Side-chain requirements of a minibinder for a Roseateles DUF6714 protein

The target is a DUF6714 family protein from Roseateles, with the sequence: MSFDSLHEAFSHRAKPGVLISSTELTEDEVAGVLAIGERDWHELTLDTLEENFDAINLMALEAFIYYLPGVMLATLKEDTRNAITAVTVASMLDRTPNPDLWDSHFLARWPQLNVKELSVVADWIVWLGGSGDFALDETSLIRALENLELLKQDAGQAGRLG

Its site is formed by helices and loops that present acidic side chains alongside polar and hydrophobic ones. Facing it is a minibinder of 94 residues, with the starting sequence: QRYPAIWERYRELKRLYRKSRKNPDDEELAEEIKFEFKEILLPFFRDYFELGGSSDEDEPDFPGTPILARLLRRSLPVFLAIQALFRRFRRERR

Computed backbone of the complex, before any changes:
């Protein structure tokens, strides 16, 4: 069920032409992003993600949006929640649930998602917490869900329904 | 010159992690990764490059450029994720 929802929500996203927008990445960081970029998001494995665990945080913003479902899918397929990549993505949402306090990095990433995509991310956050042993505690996951609800309200008002 | 030293340590952490994924039962390797992260990388970044927690200026391994400091701070979410994972592992071991 969640596999189908994930593909349905994100299948409209095209692979970006630009994977790296920063001129300040090291050669090792560039190589890691490019290793992710050799694949479409649905082809990502947890091994590839974890071998390049910083890449999801360092890639260009359009690439982040495109590969985000790849992170979620890999965790679901391998039934593995406690991976550096997964905890990194979930922690991006763990902040004060007040849009006036969202920093520029948050604002560049998450408001681009539509209601359908944000709903799938929220389902994933719930799934991460369902094990009882996820690296982020319940308070962090509740804040992530609160931020996702605020993002869905904004996307709905702007007409980005999916 | 100092820029290669810190990125060599980070590259070493990544190399050890990749090896650990291929050898999941290797407890010595897990301890080595923990040492590289907790005792070398995390304190060095926190003490040297954070505005409120910079260490003194003598003998840094970094080249000391503001660009390098910004790059390392950009990677902070990844370091916090690794820290959270180590905290979870410690609680389960008892």
């Amino acid at each position: 069920m969640s596999f189908d929802s994930l593909h349905e929500a994100f299948s409209h996203r095209a692979k970006p032409g630009v994977l790296i927008s920063s001129t300040e990445l090291t050669e090792d960081e560039v190589a890691g992003v490019l290793a992710i970029g050799e694949r479409d998001w649905h082809e990502l494995t947890l091994d590839t993600l974890e071998e390049n665990f910083d890449a999801i945080n360092l890639m260009a913003l359009e690439a982040f949006i495109y590969y985000l479902p790849g992170v979620m899918l890999a965790t679901l397929k391998e039934d593995t929640r406690n991976a550096i990549t997964a905890v990194t993505v979930a922690s991006m949402l763990d902040r004060t649930p007040n849009p006036d306090l969202w920093d520029s990095h948050f604002l560049a990433r998450w408001p681009q998602l539509n209601v359908k995509e944000l709903s799938v991310v929220a389902d994933w956050i719930v799934w991460l917490g369902g094990s009882g042993d996820f690296a982020l505690d319940e308070t962090s996951l509740i804040r992530a869900l609160e931020n996702l609800e605020l993002l869905k309200q904004d996307a709905g008002q702007a007409g980005r329904l999916g | 010159q100092r820029y290669p030293a810190i990125w060599e340590r980070y590259r070493e952490l990544k190399r050890l992690y990749r090896k650990s994924r291929k050898n999941p039962d290797d407890e010595e390797l897990a301890e080595e990764i923990k040492f590289e992260f907790k005792e070398i990388l995390l304190p060095f970044f926190r003490d040297y490059f954070e505005l409120g927690g910079s260490s003194d200026e003598d003998e840094p391994d970094f080249p000391g450029t503001p660009i390098l400091a910004r790059l390392l701070r950009r990677s902070l979410p990844v370091f916090l994720a690794i820290q959270a994972l180590f905290r979870r592992f410690r609680r389960e071991r008892r």

All structures and binding effects described here come from computation rather than measurement.

In the binder's first helix, Tyr10, Lys14, Tyr17, Arg18 and Arg21 meet target Phe53 and the acidic residues around it. The third helix runs from Arg70 and Arg74, paired with target Glu24 and Glu29, past target Ile84 and Val87 to the loop bearing Ala135. Each variant is made from, and compared with, the working design, which is the best so far and initially the starting sequence.

The predicted effect of L71K/A81P on binding is detrimental. Lys71 keeps the leucine's contact with target Glu24 and adds a hydrogen bond to its backbone, while Pro81, like the alanine, rests on target Val87 and Thr88. Binder Tyr17 stops packing against target Glu50. Proline may strain the helix here, although the two replacements cannot be separated.

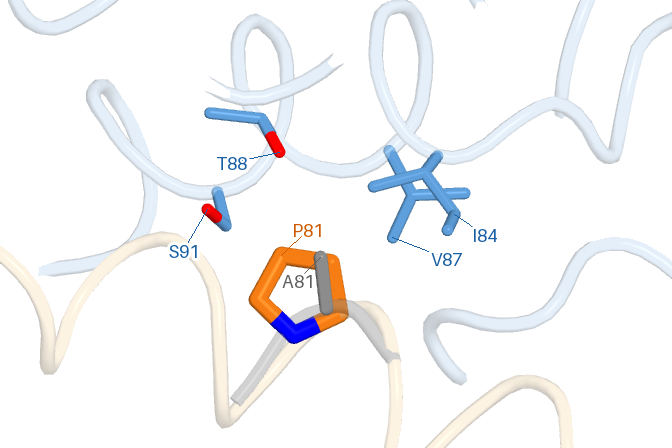
A81P beside target Ile84, Val87, Thr88 and Ser91, with the old side chain gray, the new one orange and target residues blue. The close-ups each come from a single predicted structure, whose polar contacts are dashed; the description keeps to bonds found in a majority of the models.

The Y17F/R74N variant looks, in the prediction, like a far worse binder than the working design. No reliable bound arrangement emerges, so only the old contacts offer clues. Phenylalanine lacks the hydroxyl that bonds to target Glu50, and asparagine cannot replace the arginine's salt bridge with target Glu29.

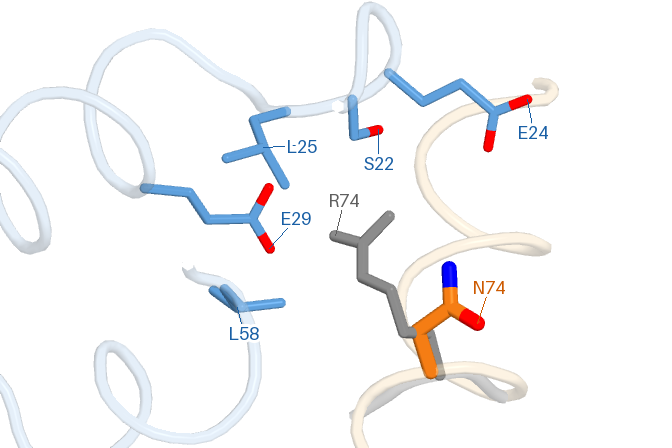
R74N with target Glu24, Leu25, Glu29 and Leu58.

The R74P/V78R variant is expected to leave the binder about as able to bind the target as before, and it is not adopted. Pro74 gives up the contacts with target Glu29, Asn57 and Leu58 and only grazes Glu24. The binder shifts, and Arg78 trades the valine's packing against target Phe53, Asp54 and Asn57 for a salt bridge with Glu29 and a hydrogen bond to the Glu24 backbone. The new arginine plausibly compensates for the lost one.

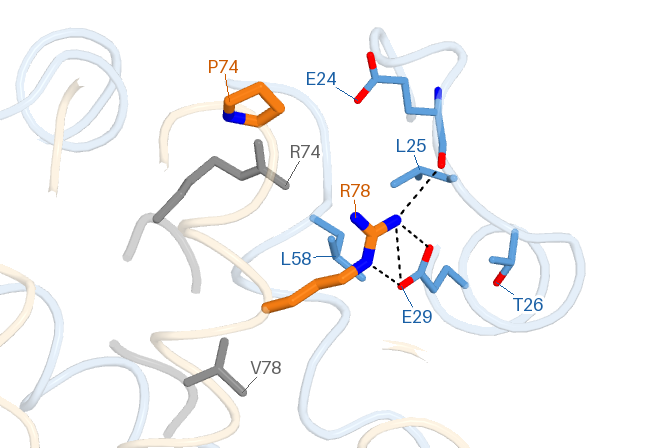
V78R and R74P near target Glu24, Glu29 and Leu58, with the old binder laid onto the new pose.

In the R74L/I82A variant, predicted recognition of the target is poorer. Leu74 touches target Asn57 but cannot pair with Glu29, and Ala82 loses the isoleucine's hold on target Phe53 and Ile84. The binder moves, also separating its Arg70 from target Glu24. Losses of both charge pairing and hydrophobic packing probably contribute.

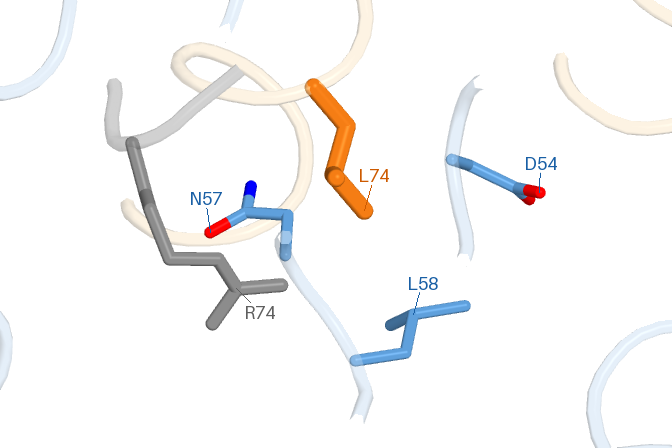
R74L near target Asp54, Asn57 and Leu58, with the old binder laid onto the new pose.

The computed effect of Y3F/A81N on binding is detrimental. Binder position 3 makes no lasting target contact with either side chain. Asn81 loses the alanine's contact with target Val87 and Thr88, and in the shifted complex binder Arg74 leaves target Asn57 and Leu58. A larger, polar residue seems ill suited to position 81.

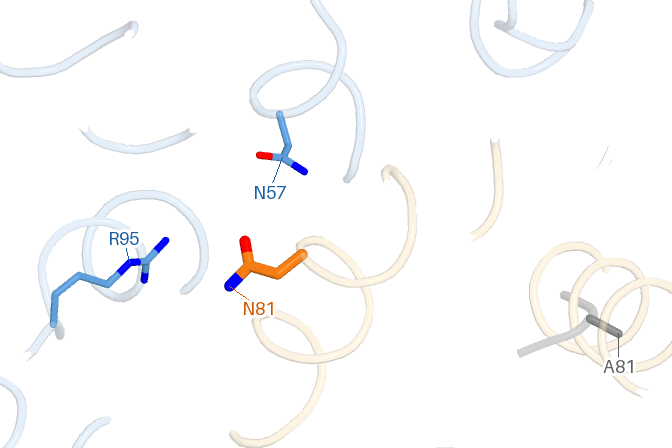
A81N with target Asn57 and Arg95, the old binder laid onto the new pose.

The K14M/R74H variant looks like a much worse binder than the working design when modelled. Its position on the target is uncertain. Methionine and a mostly neutral histidine remove the charges that pair Lys14 with target Asp28 and Asp54, and Arg74 with target Glu29, a combined loss that may be costly on so acidic a surface.

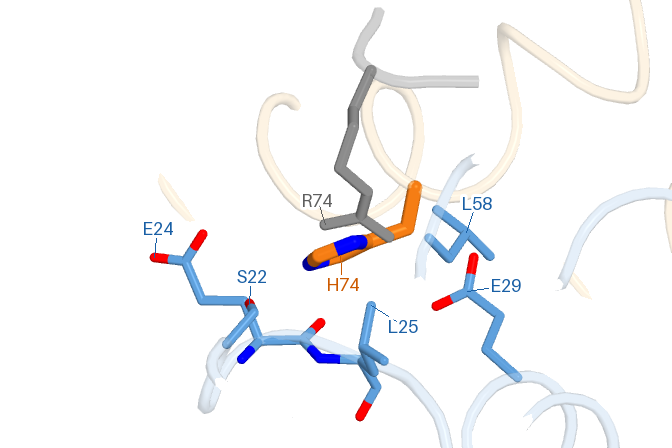
R74H laid onto the earlier pose, near target Glu24, Leu25, Glu29 and Leu58.

The Y17F/R74K variant is predicted to leave the binder far less able to bind the target. Again there is no dependable complex. Lysine retains the charge, but may not reproduce the arginine's reach to target Glu29 and Leu58. Because Y17F also accompanies R74N, however, the phenylalanine could account for both results.

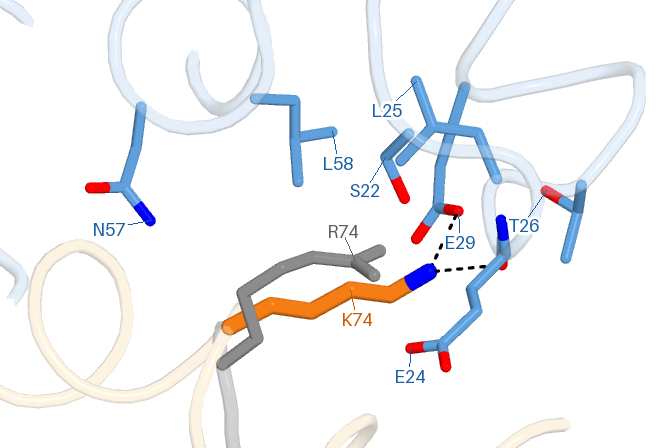
R74K with target Glu24, Glu29, Asn57 and Leu58.

In the A81D/L85V variant, computed recognition of the target is much poorer, and the binder cannot be placed with confidence. Aspartate would bring a charge against target Val87 and Thr88. Valine, shorter than leucine and less favorable in a helix, may fail to span target Asn82, Ile84, Val87 and Ala135.

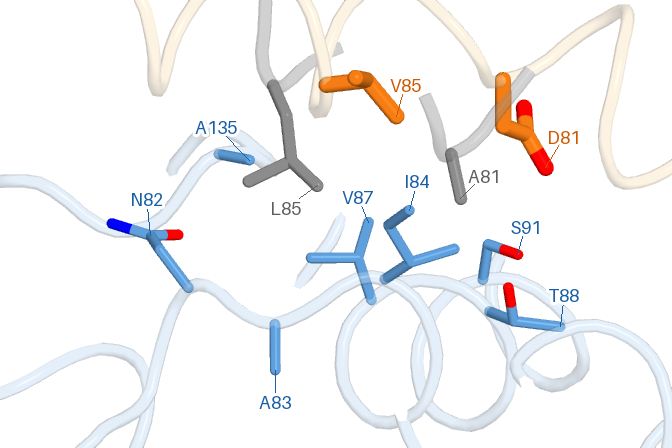
L85V and A81D laid onto the earlier pose, beside target Asn82, Ile84, Val87, Thr88 and Ala135.

The predicted effect of K14S/V78A on binding is strongly detrimental. No trustworthy structure results, but both replacements shorten side chains that meet target Phe53 and Asp54. Serine also forfeits the lysine's salt bridges, so the pair probably leaves this patch poorly covered from both helices.

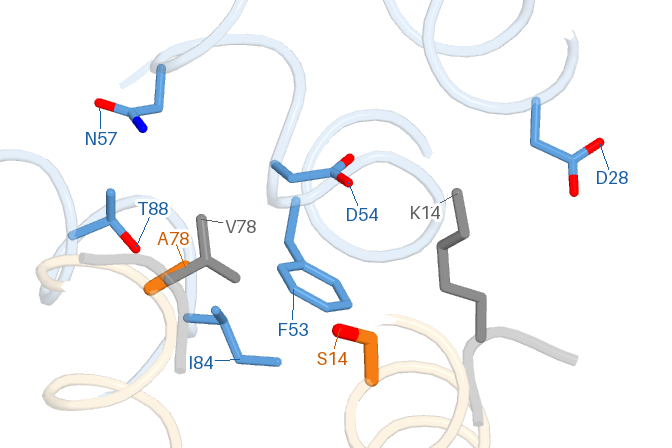
V78A and K14S around target Asp28, Phe53, Asp54 and Asn57.

The K14H/L71K variant looks, in the prediction, like a better binder, and it becomes the working design. His14 exchanges the lysine's salt bridges for packing against target Phe53 and Asp54, while Lys71 leaves target Glu24 and merely brushes Thr26. Elsewhere, binder Arg11 pairs with target Asp54, Lys22 pairs with target Glu51, and Trp7 settles against target Glu29. These gains apparently outweigh the loss of the hydrogen bond from Tyr10 to target Asp54, and of packing by Tyr17 on target Glu50 and Ile82 on target Phe53. Position 14 may need no full charge when a neighbor supplies one, though neither replacement is tested alone.

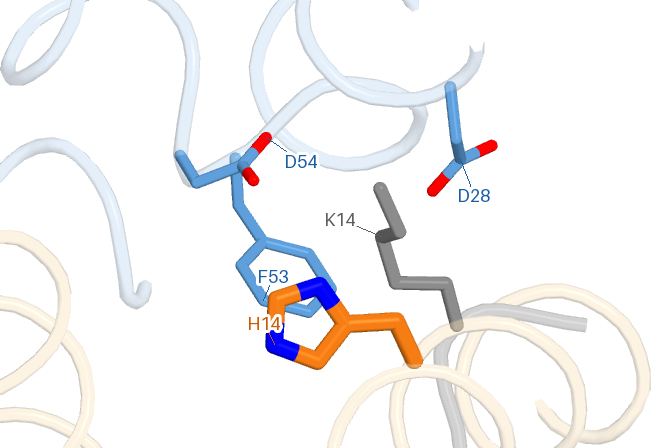
K14H with target Asp28, Phe53 and Asp54.

The Y17L/K22H variant is expected to leave the binder far better able to bind the target, and both replacements join the working design. Leu17 keeps the tyrosine's contact with target Phe53 but not Ile84, and His22 holds target Glu51 by a hydrogen bond in place of a salt bridge. Leucine favors helices and may fit more comfortably against the target's ring, but these modest contact changes do not explain so large a gain.

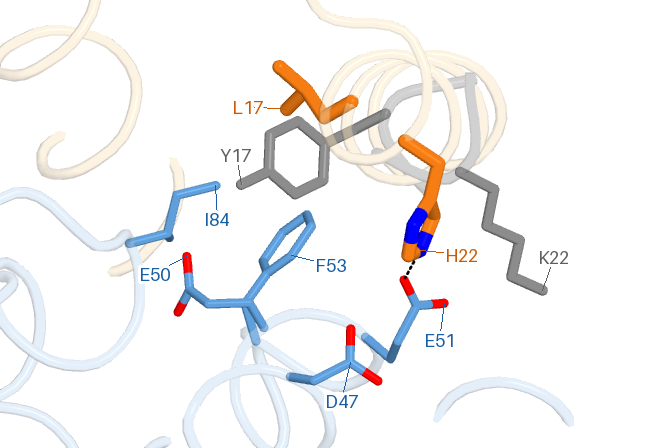
Y17L and K22H with target Asp47, Glu50, Glu51, Phe53 and Ile84.

In the V78A/R87F variant, predicted recognition of the target is far poorer, with no well-defined complex. Binder Arg87 has no persistent target contact, whereas Val78 lies against target Phe53, Asp54 and Asn57. Alanine may leave a gap there, though an indirect effect of Phe87 is also possible.

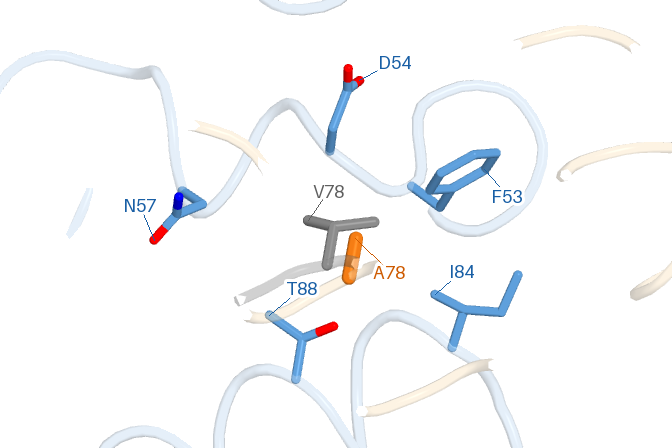
V78A with target Phe53, Asp54 and Asn57.

The computed effect of P77L/A84Q on binding is severely detrimental. In the working design, Pro77 rests on target Asn57 and Ala84 on target Ala135. The variant finds no reliable placement, perhaps because larger side chains crowd these close approaches, or because removing the proline reshapes the helix.

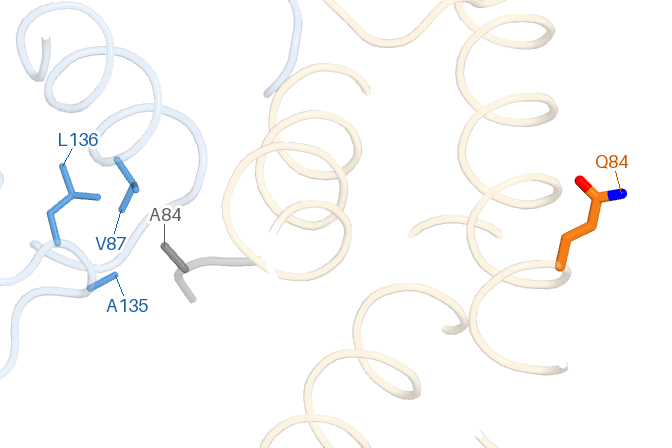
A84Q laid onto the earlier pose, beside target Val87, Ala135 and Leu136.

The L76H/R87F variant looks like a far worse binder than the working design when modelled, and its bound arrangement is uncertain. Neither original residue steadily touches the target, so the contacts do not explain the result. Losing Leu76 might disturb the binder's fold, and R87F, shared with V78A/R87F, removes a positive charge from a binder facing an acidic partner.

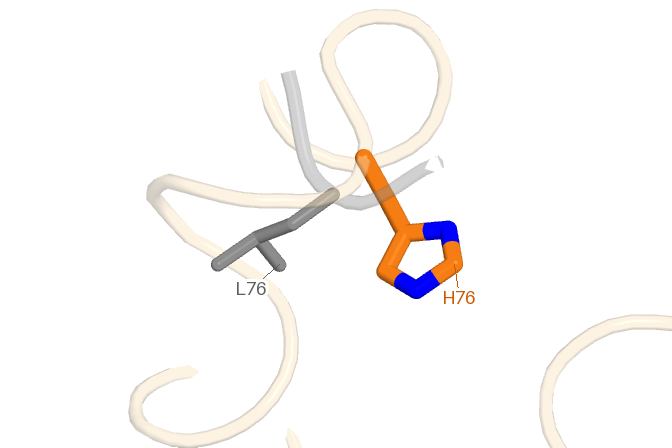
L76H, with no target residue close enough to be drawn.

The R11N/L85Y variant is predicted to leave the binder much less able to bind the target. No credible complex is obtained. Asparagine cannot keep the salt bridges that Arg11 now makes with target Asp28 and Asp54, and tyrosine may be too bulky for the leucine's place among target Asn82, Ile84, Val87 and Ala135.

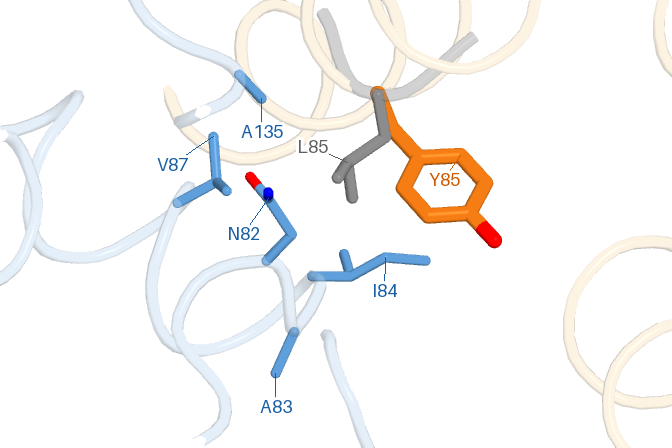
L85Y with target Asn82, Ala83, Ile84, Val87 and Ala135.

In the V78S/A84M variant, computed recognition of the target is far poorer, and the binding mode is unresolved. Serine offers less nonpolar surface than valine to target Phe53, while methionine adds bulk where alanine meets target Ala135. Either could unseat the third helix.

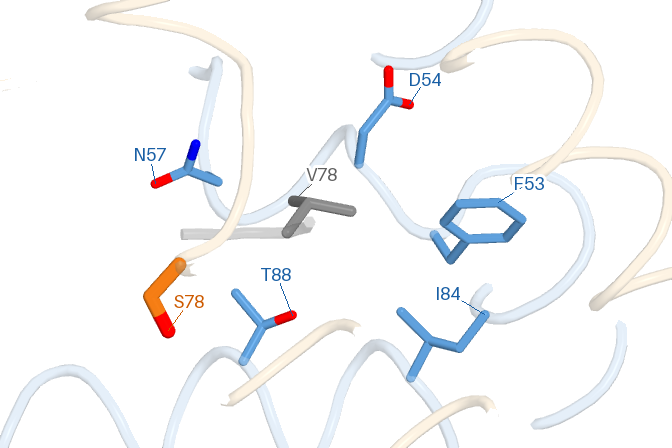
V78S laid onto the earlier pose, near target Phe53, Asp54 and Asn57.

The predicted effect of R11A/A81D on binding is strongly detrimental, again without a dependable structure. Alanine removes the pairing with target Asp28 and Asp54, and aspartate would be costly to bury against target Val87 and Thr88. Both also shift the binder's charge toward negative, which probably suits this site poorly.

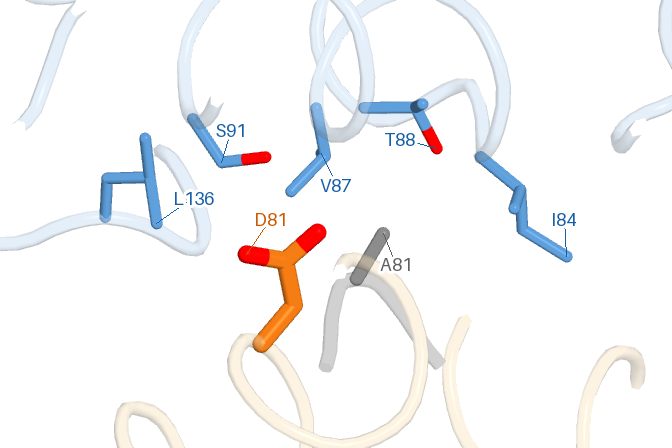
A81D with target Ile84, Val87, Thr88 and Ser91.

The best design overall carries K14H/Y17L/K22H/L71K. It has a confidently modelled interface and is predicted to bind far better than the starting design. Its sequence is: QRYPAIWERYRELHRLLRKSRHNPDDEELAEEIKFEFKEILLPFFRDYFELGGSSDEDEPDFPGTPILARKLRRSLPVFLAIQALFRRFRRERR

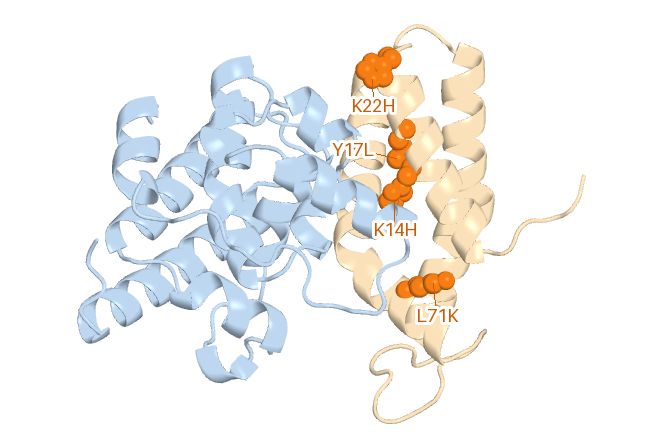
The final complex, with the target pale blue, the binder pale orange and the side chains that differ from the start as orange spheres.

The predictions favor a binder that covers the target's hydrophobic residues closely and meets the surrounding acids with positive charge, although the paired replacements make each positional preference an inference. On the first helix, they favor His14 and Leu17 against target Phe53, Arg11 at target Asp28 and Asp54, Arg21 at target Asp47 and Glu51, and His22 as a hydrogen-bond partner for that glutamate. On the third, they favor an arginine that reaches target Glu29, normally from position 74, with Arg70 and Arg88 pairing with target Glu24 and Asp133. Between these charges, the preferred side chains are nonpolar and matched in size: Val78 on target Phe53, Ile82 and Leu85 around target Ile84, and alanines at 81 and 84 against target Val87 and Ala135.

The predictions disfavor variants that remove charge pairs without compensation, shrink residues 78 or 82, resize Leu85, enlarge Ala84, or put proline or a polar side chain at 81. Variants bearing Y17F, L76H, P77L or R87F also fare badly, so neither a conservative replacement nor one outside the interface can be assumed harmless.